Designing a nanobody against succinate dehydrogenase assembly factor 2

The target is mitochondrial succinate dehydrogenase assembly factor 2 from Rhabditomorpha.

Target sequence: MRFLSRECFDYPLLVCARLLYQSKKRGILENDILIGDFGDKYVNKMDRETLKAYDTLINGDIMEWDLYYYMSGKEEPPAEIANSSAFQLLKKFVDEREFAKTKNL

Starting nanobody, numbered sequentially along the chain: QVQLQESGGGLVQPGGSLRLSCAASGDVAGIRDMGWYRQSPGKQRELVATIFSGGNTFHVYSVKGRFTISRENAKNAWYLQMNSLKPEDTGVYYCHASLSSGYSSWGQGTQVTVSS

Structure prediction before any mutation:
């Protein structure tokens, strides 16, 4: 069965709104900020496939401190996480954020 | 160090097409991912599309189905094929490389203008 692509606002708006909320409510301050800011920037720009990958990433079995260490580059993630397009975009966002802070010194 | 040079910008009517190219030189083996960003007048530079080292791509939804990022490893070149261009696509387009070292590099930018 072939599924048609849908825009985020054609996809149930509750999914995007839920993910934005969950991005900001991680349970540790570092991730509330980093994942919250990522969500604000990118959730409304994701297609359905990326939204599903993002949902799996932030609502899966990964311990919150492990996710922080993976996205900040302090620890190498398992291959399943490393190959997730949602994680790759999140890691890129975090890296760019850190580089921009260095330039503003 | 990696140097990036964009080309292929120009003036085009709505509905038209352009192909942007990014040539990388220098220590190209260290490139982890490549992206295209754009900056419209009065706005911040924003991601348009990226291609990661493993071949995964991401396109922001506003360009999905119209723009396609690709790479040609033999030439150390990356491309953004832009079809069905709209006035809101107007801006300066920048090539960006993220390096495995944690550093990044930007090109100088190429102007894209979509106007009737």

All structures here are computed, and the effects on binding are estimates that no experiment has tested.

What happens with F52Y and F58L in the nanobody's CDR2?

Prediction: The variant ranks far lower than the starting design, our first template. There, F52 rests against target Q88 and K92, while F58 covers target M46, T50 and L89. The variant has no reliable pose. An added hydroxyl or a lost ring may spoil the fit, but the two effects cannot be separated.

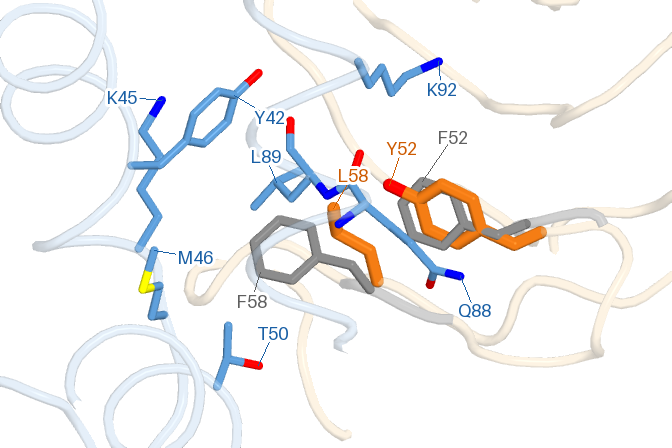
F52Y and F58L overlaid on the template pose, with old side chains gray, new ones orange, and target residues, including M46, Q88, L89 and K92, blue. In every panel, a dashed line is a polar contact in that particular model; the discussion ignores those that don't recur across predictions.

What does D33A do in CDR1?

Prediction: It is far inferior by the score. D33 forms a salt bridge with target K92, and with alanine the nanobody cannot be placed confidently. An acidic side chain may matter here, either to complement the lysine or to support the loop.

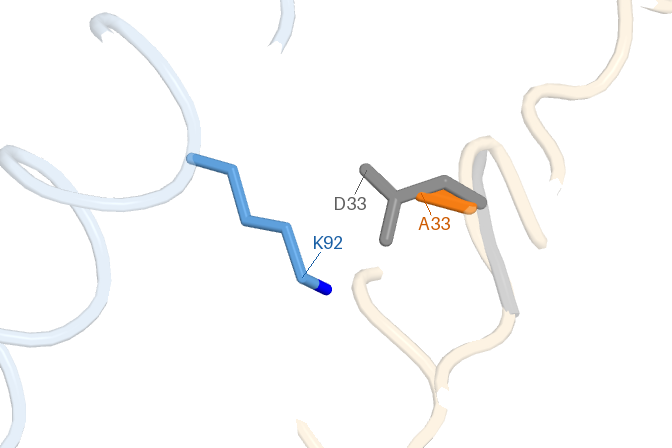
D33A overlaid on the template pose beside target K92.

How does S104I fare in CDR3?

Prediction: It ranks higher and becomes the template. Serine only grazes target F99, whereas isoleucine lies against target E96, probably burying more surface with its larger, nonpolar side chain. The salt bridge from D33 to target K92 disappears, so that particular bond seems dispensable.

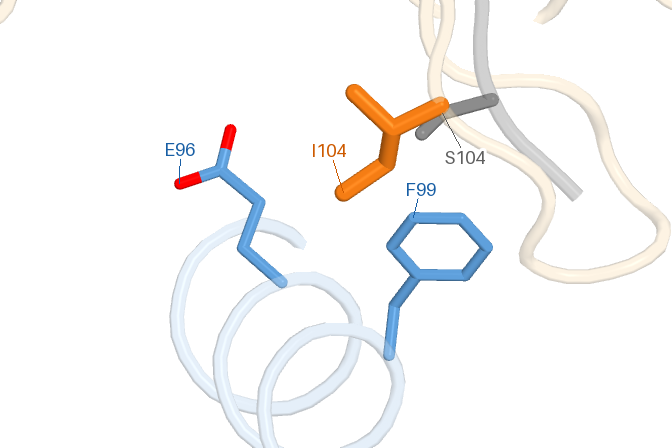
S104I with target E96 and F99.

What about R32L in CDR1 together with H96R in CDR3?

Prediction: The pair ranks much lower. R32 forms a salt bridge with target D95, despite the nearby positive charge of target K91; leucine makes no lasting contact. H96 hydrogen-bonds to target K92, while arginine pairs with target E96 but brings a like charge close to that lysine. Elsewhere, D33 regains its bridge and I104 loses its packing. The new charge pairs apparently cannot offset the costs.

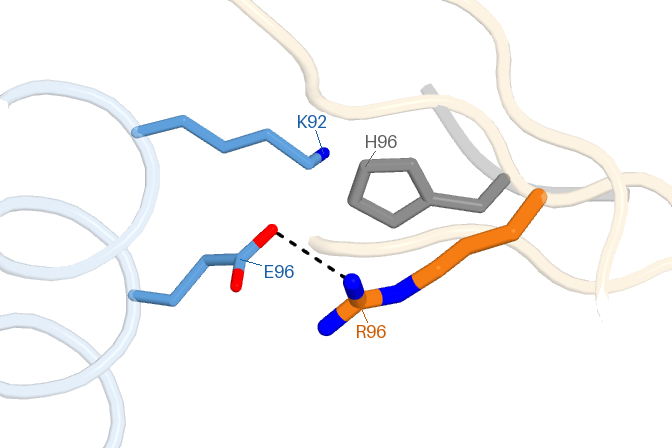
H96R with target K92 and E96.

What if R32G and S98G put glycines into CDR1 and CDR3?

Prediction: By the score, this variant is far inferior. No dependable pose emerges. Gone are the arginine that pairs with target D95 and a serine that brushes target K92 and E96. The missing charge or looser loops could be responsible.

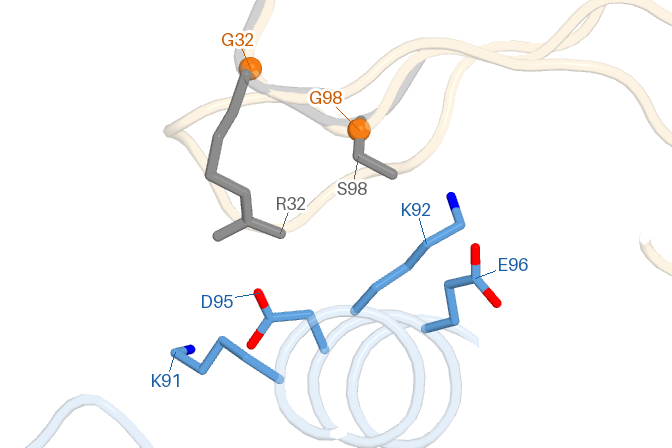
R32G and S98G overlaid on the template pose near target K91, K92, D95 and E96.

How do the CDR3 replacements G102W and Y103L compare with the template?

Prediction: They rank far lower. Y103 lies against target F99, which leucine hardly reaches. Tryptophan, for all its bulk, only skims target D95 and F99, little more than glycine manages. Framework Y37 gains contact with target K92, but the loop seems to acquire volume without a matching fit.

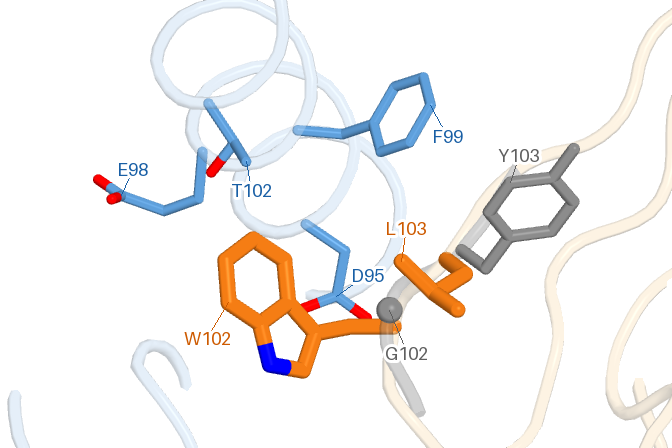
G102W and Y103L with target D95, E98, F99 and T102.

What follows from D33R in CDR1 and S98K in CDR3?

Prediction: The result is much inferior by the score. Both original residues lightly touch target K92. The variant docks differently, with both new side chains forming salt bridges to target D66, and R33 also engaging target E75 and Y69. Positive charges plausibly clash with K92 at the original site.

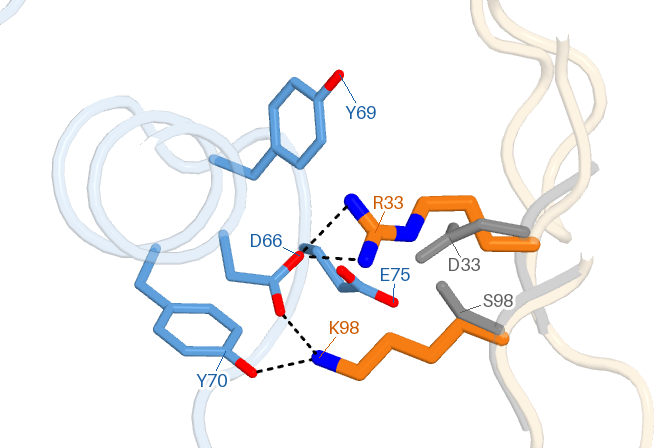
D33R and S98K near target D66, Y69 and E75, with the template overlaid on the variant's pose.

Where does N56H in CDR2, combined with S98D in CDR3, land?

Prediction: It ranks far lower. N56 hydrogen-bonds to target Q88 and the backbone of target N83, an arrangement histidine may not reproduce. Aspartate at 98 would add negative charge near target E96 as well as K92. Without a trustworthy pose, neither replacement can be singled out.

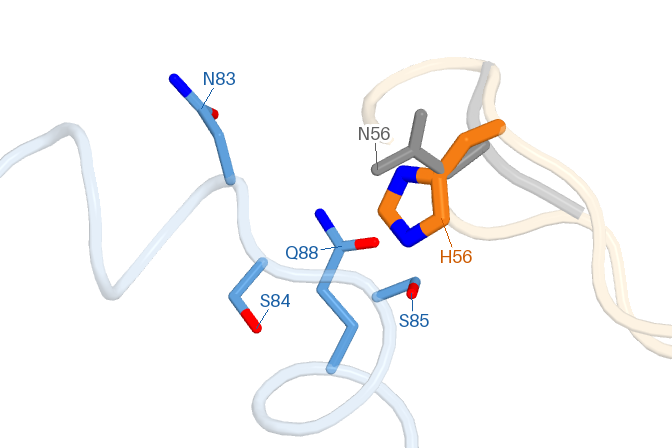
N56H overlaid on the template pose near target N83, S85 and Q88.

What does G54N bring to CDR2?

Prediction: The ranking is about level, and the template stays. Glycine has no stable contact, while asparagine hydrogen-bonds to target N83 and Q88, and Y37 settles against target K92. The contacts do not explain why these additions earn nothing.

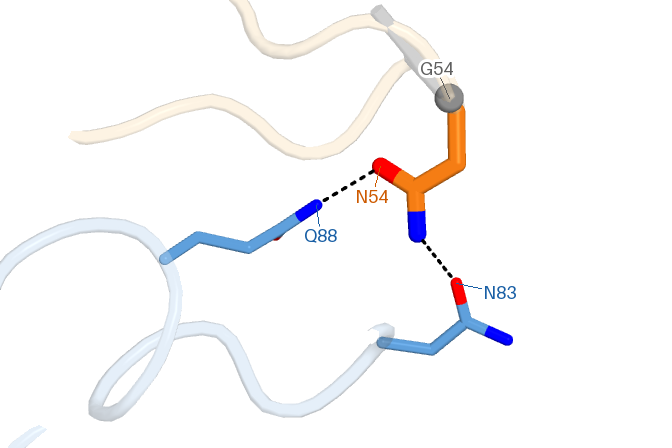
G54N with target N83 and Q88.

How does CDR2 respond to F52H and F58L?

Prediction: This variant is far inferior by the score. In the template, F52 meets target Q88 and L89, and F58 covers target M46, T50 and L89. The variant's placement is uncertain. A more polar ring and a smaller side chain may cover this largely hydrophobic patch poorly.

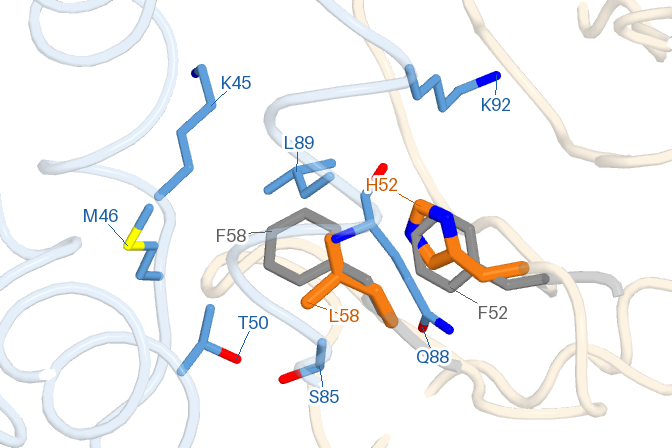
F52H and F58L overlaid on the template pose near target M46, T50, Q88 and L89.

What is the effect of Y103T in CDR3?

Prediction: It roughly ties with the template and is not kept. Threonine sits against target F99 as tyrosine does, and Y37 picks up contact with target K92. Position 103 apparently does not need an aromatic ring.

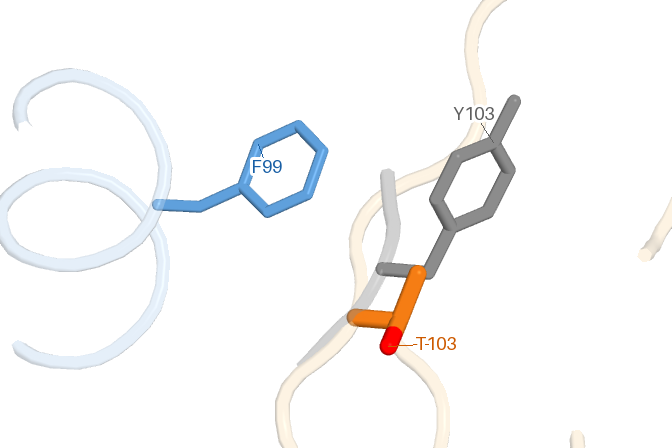
Y103T with target F99.

And F52S with F58E in CDR2?

Prediction: Together they rank much lower. The modelling finds no convincing pose. Serine removes most of the side chain facing target Q88 and L89, and glutamate would put a charge against target M46 and L89. Both seem poorly suited to a nonpolar surface.

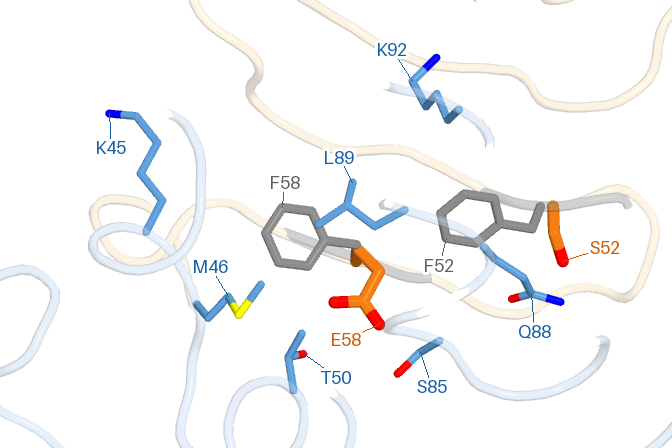
F52S and F58E overlaid on the template pose near target M46, T50, Q88 and L89.

What comes of lengthening a CDR1 acid with D33E?

Prediction: The score is essentially unchanged, so the template keeps D33. Glutamate forms a salt bridge with target K92, which aspartate now scarcely reaches, and Y37 also meets that lysine. However, N56 loses its hydrogen bonds to target N83 and Q88, and F58 leaves target M46. Gains and losses may cancel.

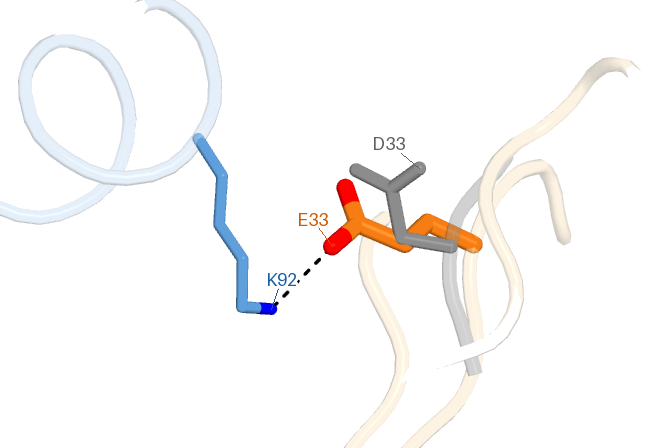
D33E with target K92.

How do R32N in CDR1 and N56E in CDR2 fare?

Prediction: The combination is far inferior by the score. Asparagine cannot replace the salt bridge to target D95, and glutamate lacks the hydrogen-bond donor that N56 offers near target N83 and Q88. With no reliable pose, these remain possible causes only.

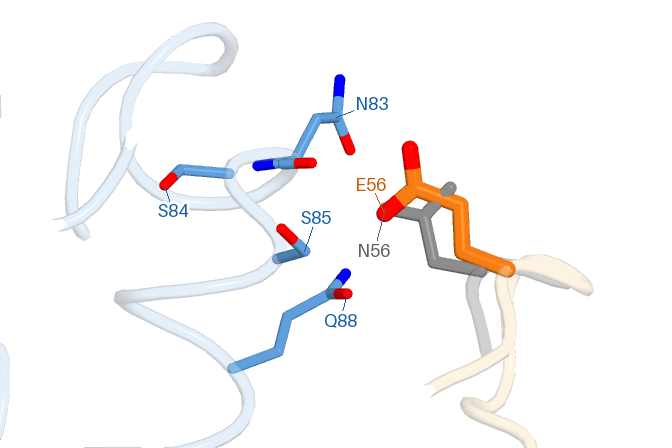
N56E overlaid on the template pose near target N83, S85 and Q88.

What happens with N56I in CDR2 and S98L in CDR3?

Prediction: This variant is superior by the score, and both replacements enter the template. Isoleucine trades the hydrogen bonds of N56 for packing against target N83 and S85. Leucine turns the glancing contact of S98 into packing against target K92 and D95, plausibly using the carbon portions of those charged side chains. Y37 gains a hydrogen bond to target K92, while framework Y61 and K64 lose packing against target K45 and D47, respectively. This comparison alone cannot divide the credit.

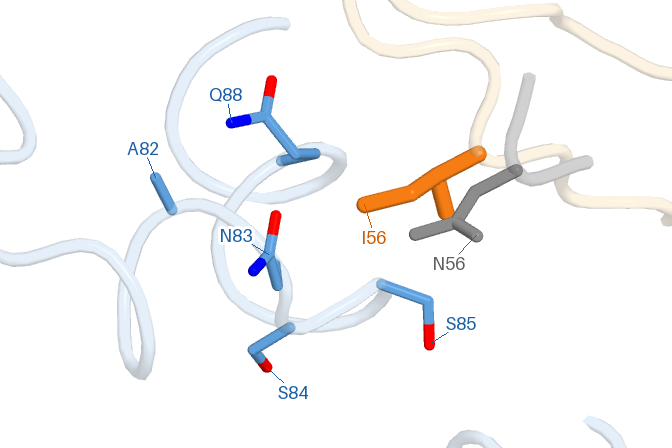
N56I with target N83, S85 and Q88.

What if G54N is paired with the reversal I56N in CDR2?

Prediction: The variant ranks higher and takes over as the template. Position 54 goes from no stable contact to hydrogen bonds with target N83 and Q88. Position 56 gives up isoleucine's packing and recovers its own bonds to those residues, and Y61 again rests on target K45. This design differs from the earlier, neutral G54N variant only by S98L, which suggests that leucine is a real contributor.

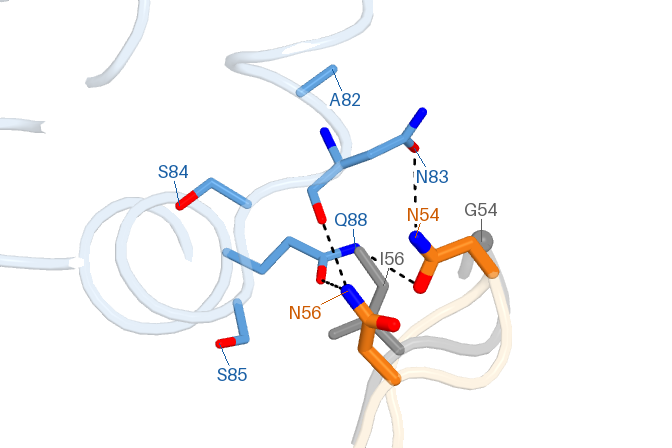
G54N and I56N with target N83, S85 and Q88.

Where does Y103I in CDR3 place the design?

Prediction: It ranks about the same, and Y103 stays. Isoleucine preserves the contact with target F99, as threonine did, again suggesting that the contact matters more than the ring.

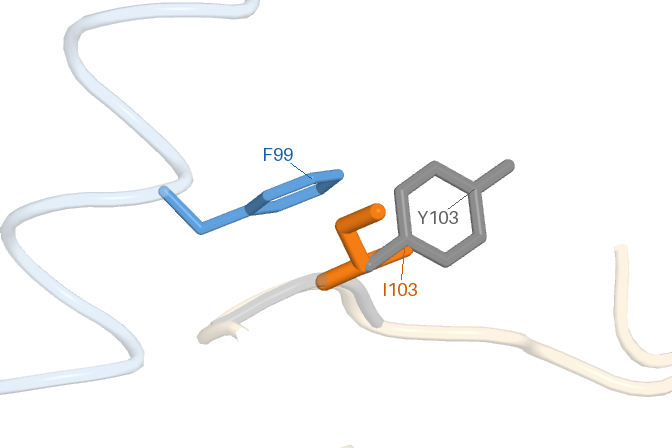
Y103I with target F99.

The best design overall carries G54N, S98L and S104I. It ranks far higher than the start, and its interface is predicted with confidence.

Final sequence: QVQLQESGGGLVQPGGSLRLSCAASGDVAGIRDMGWYRQSPGKQRELVATIFSNGNTFHVYSVKGRFTISRENAKNAWYLQMNSLKPEDTGVYYCHALLSSGYISWGQGTQVTVSS

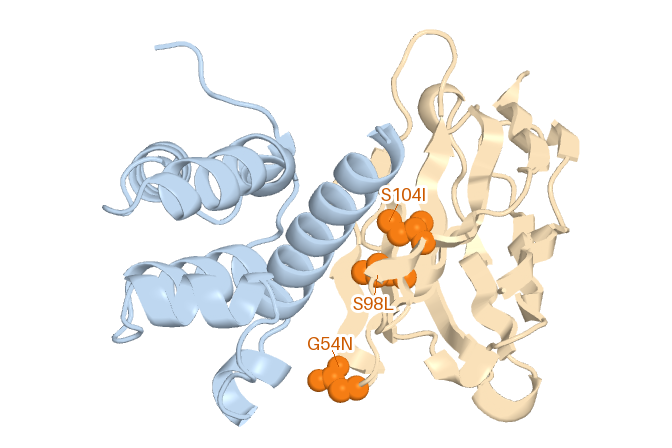
The final complex, with the target pale blue, the nanobody pale orange, and the side chains from G54N, S98L and S104I as orange spheres.

The predictions favor a nanobody that keeps F52 and F58 over the patch around target M46, Q88 and L89, although those rings were only ever replaced together. Beside them, asparagines at 54 and 56 suit target N83 and Q88, with isoleucine also workable at 56. The unchanged framework supplies further contacts: E46 and K64 pair with target K45 and D47, L47 meets target Y42, V60 and Y61 lie against target K45, and Y37 engages target K92 and E96.

Along the target helix from K92 to F99, predicted binding benefits from nonpolar side chains on the nanobody, leucine at 98 and isoleucine at 104. The favored designs also retain R32 opposite target D95, an acid at 33, and H96 near target K92 and E96. Position 103 accepts tyrosine, threonine or isoleucine, each resting against target F99. The changes to avoid, mostly judged from paired replacements, are removing the CDR2 phenylalanines, stripping the charges at 32 or 33, adding positive charge near target K92, and adding bulk at 102 while loosening the contact with target F99.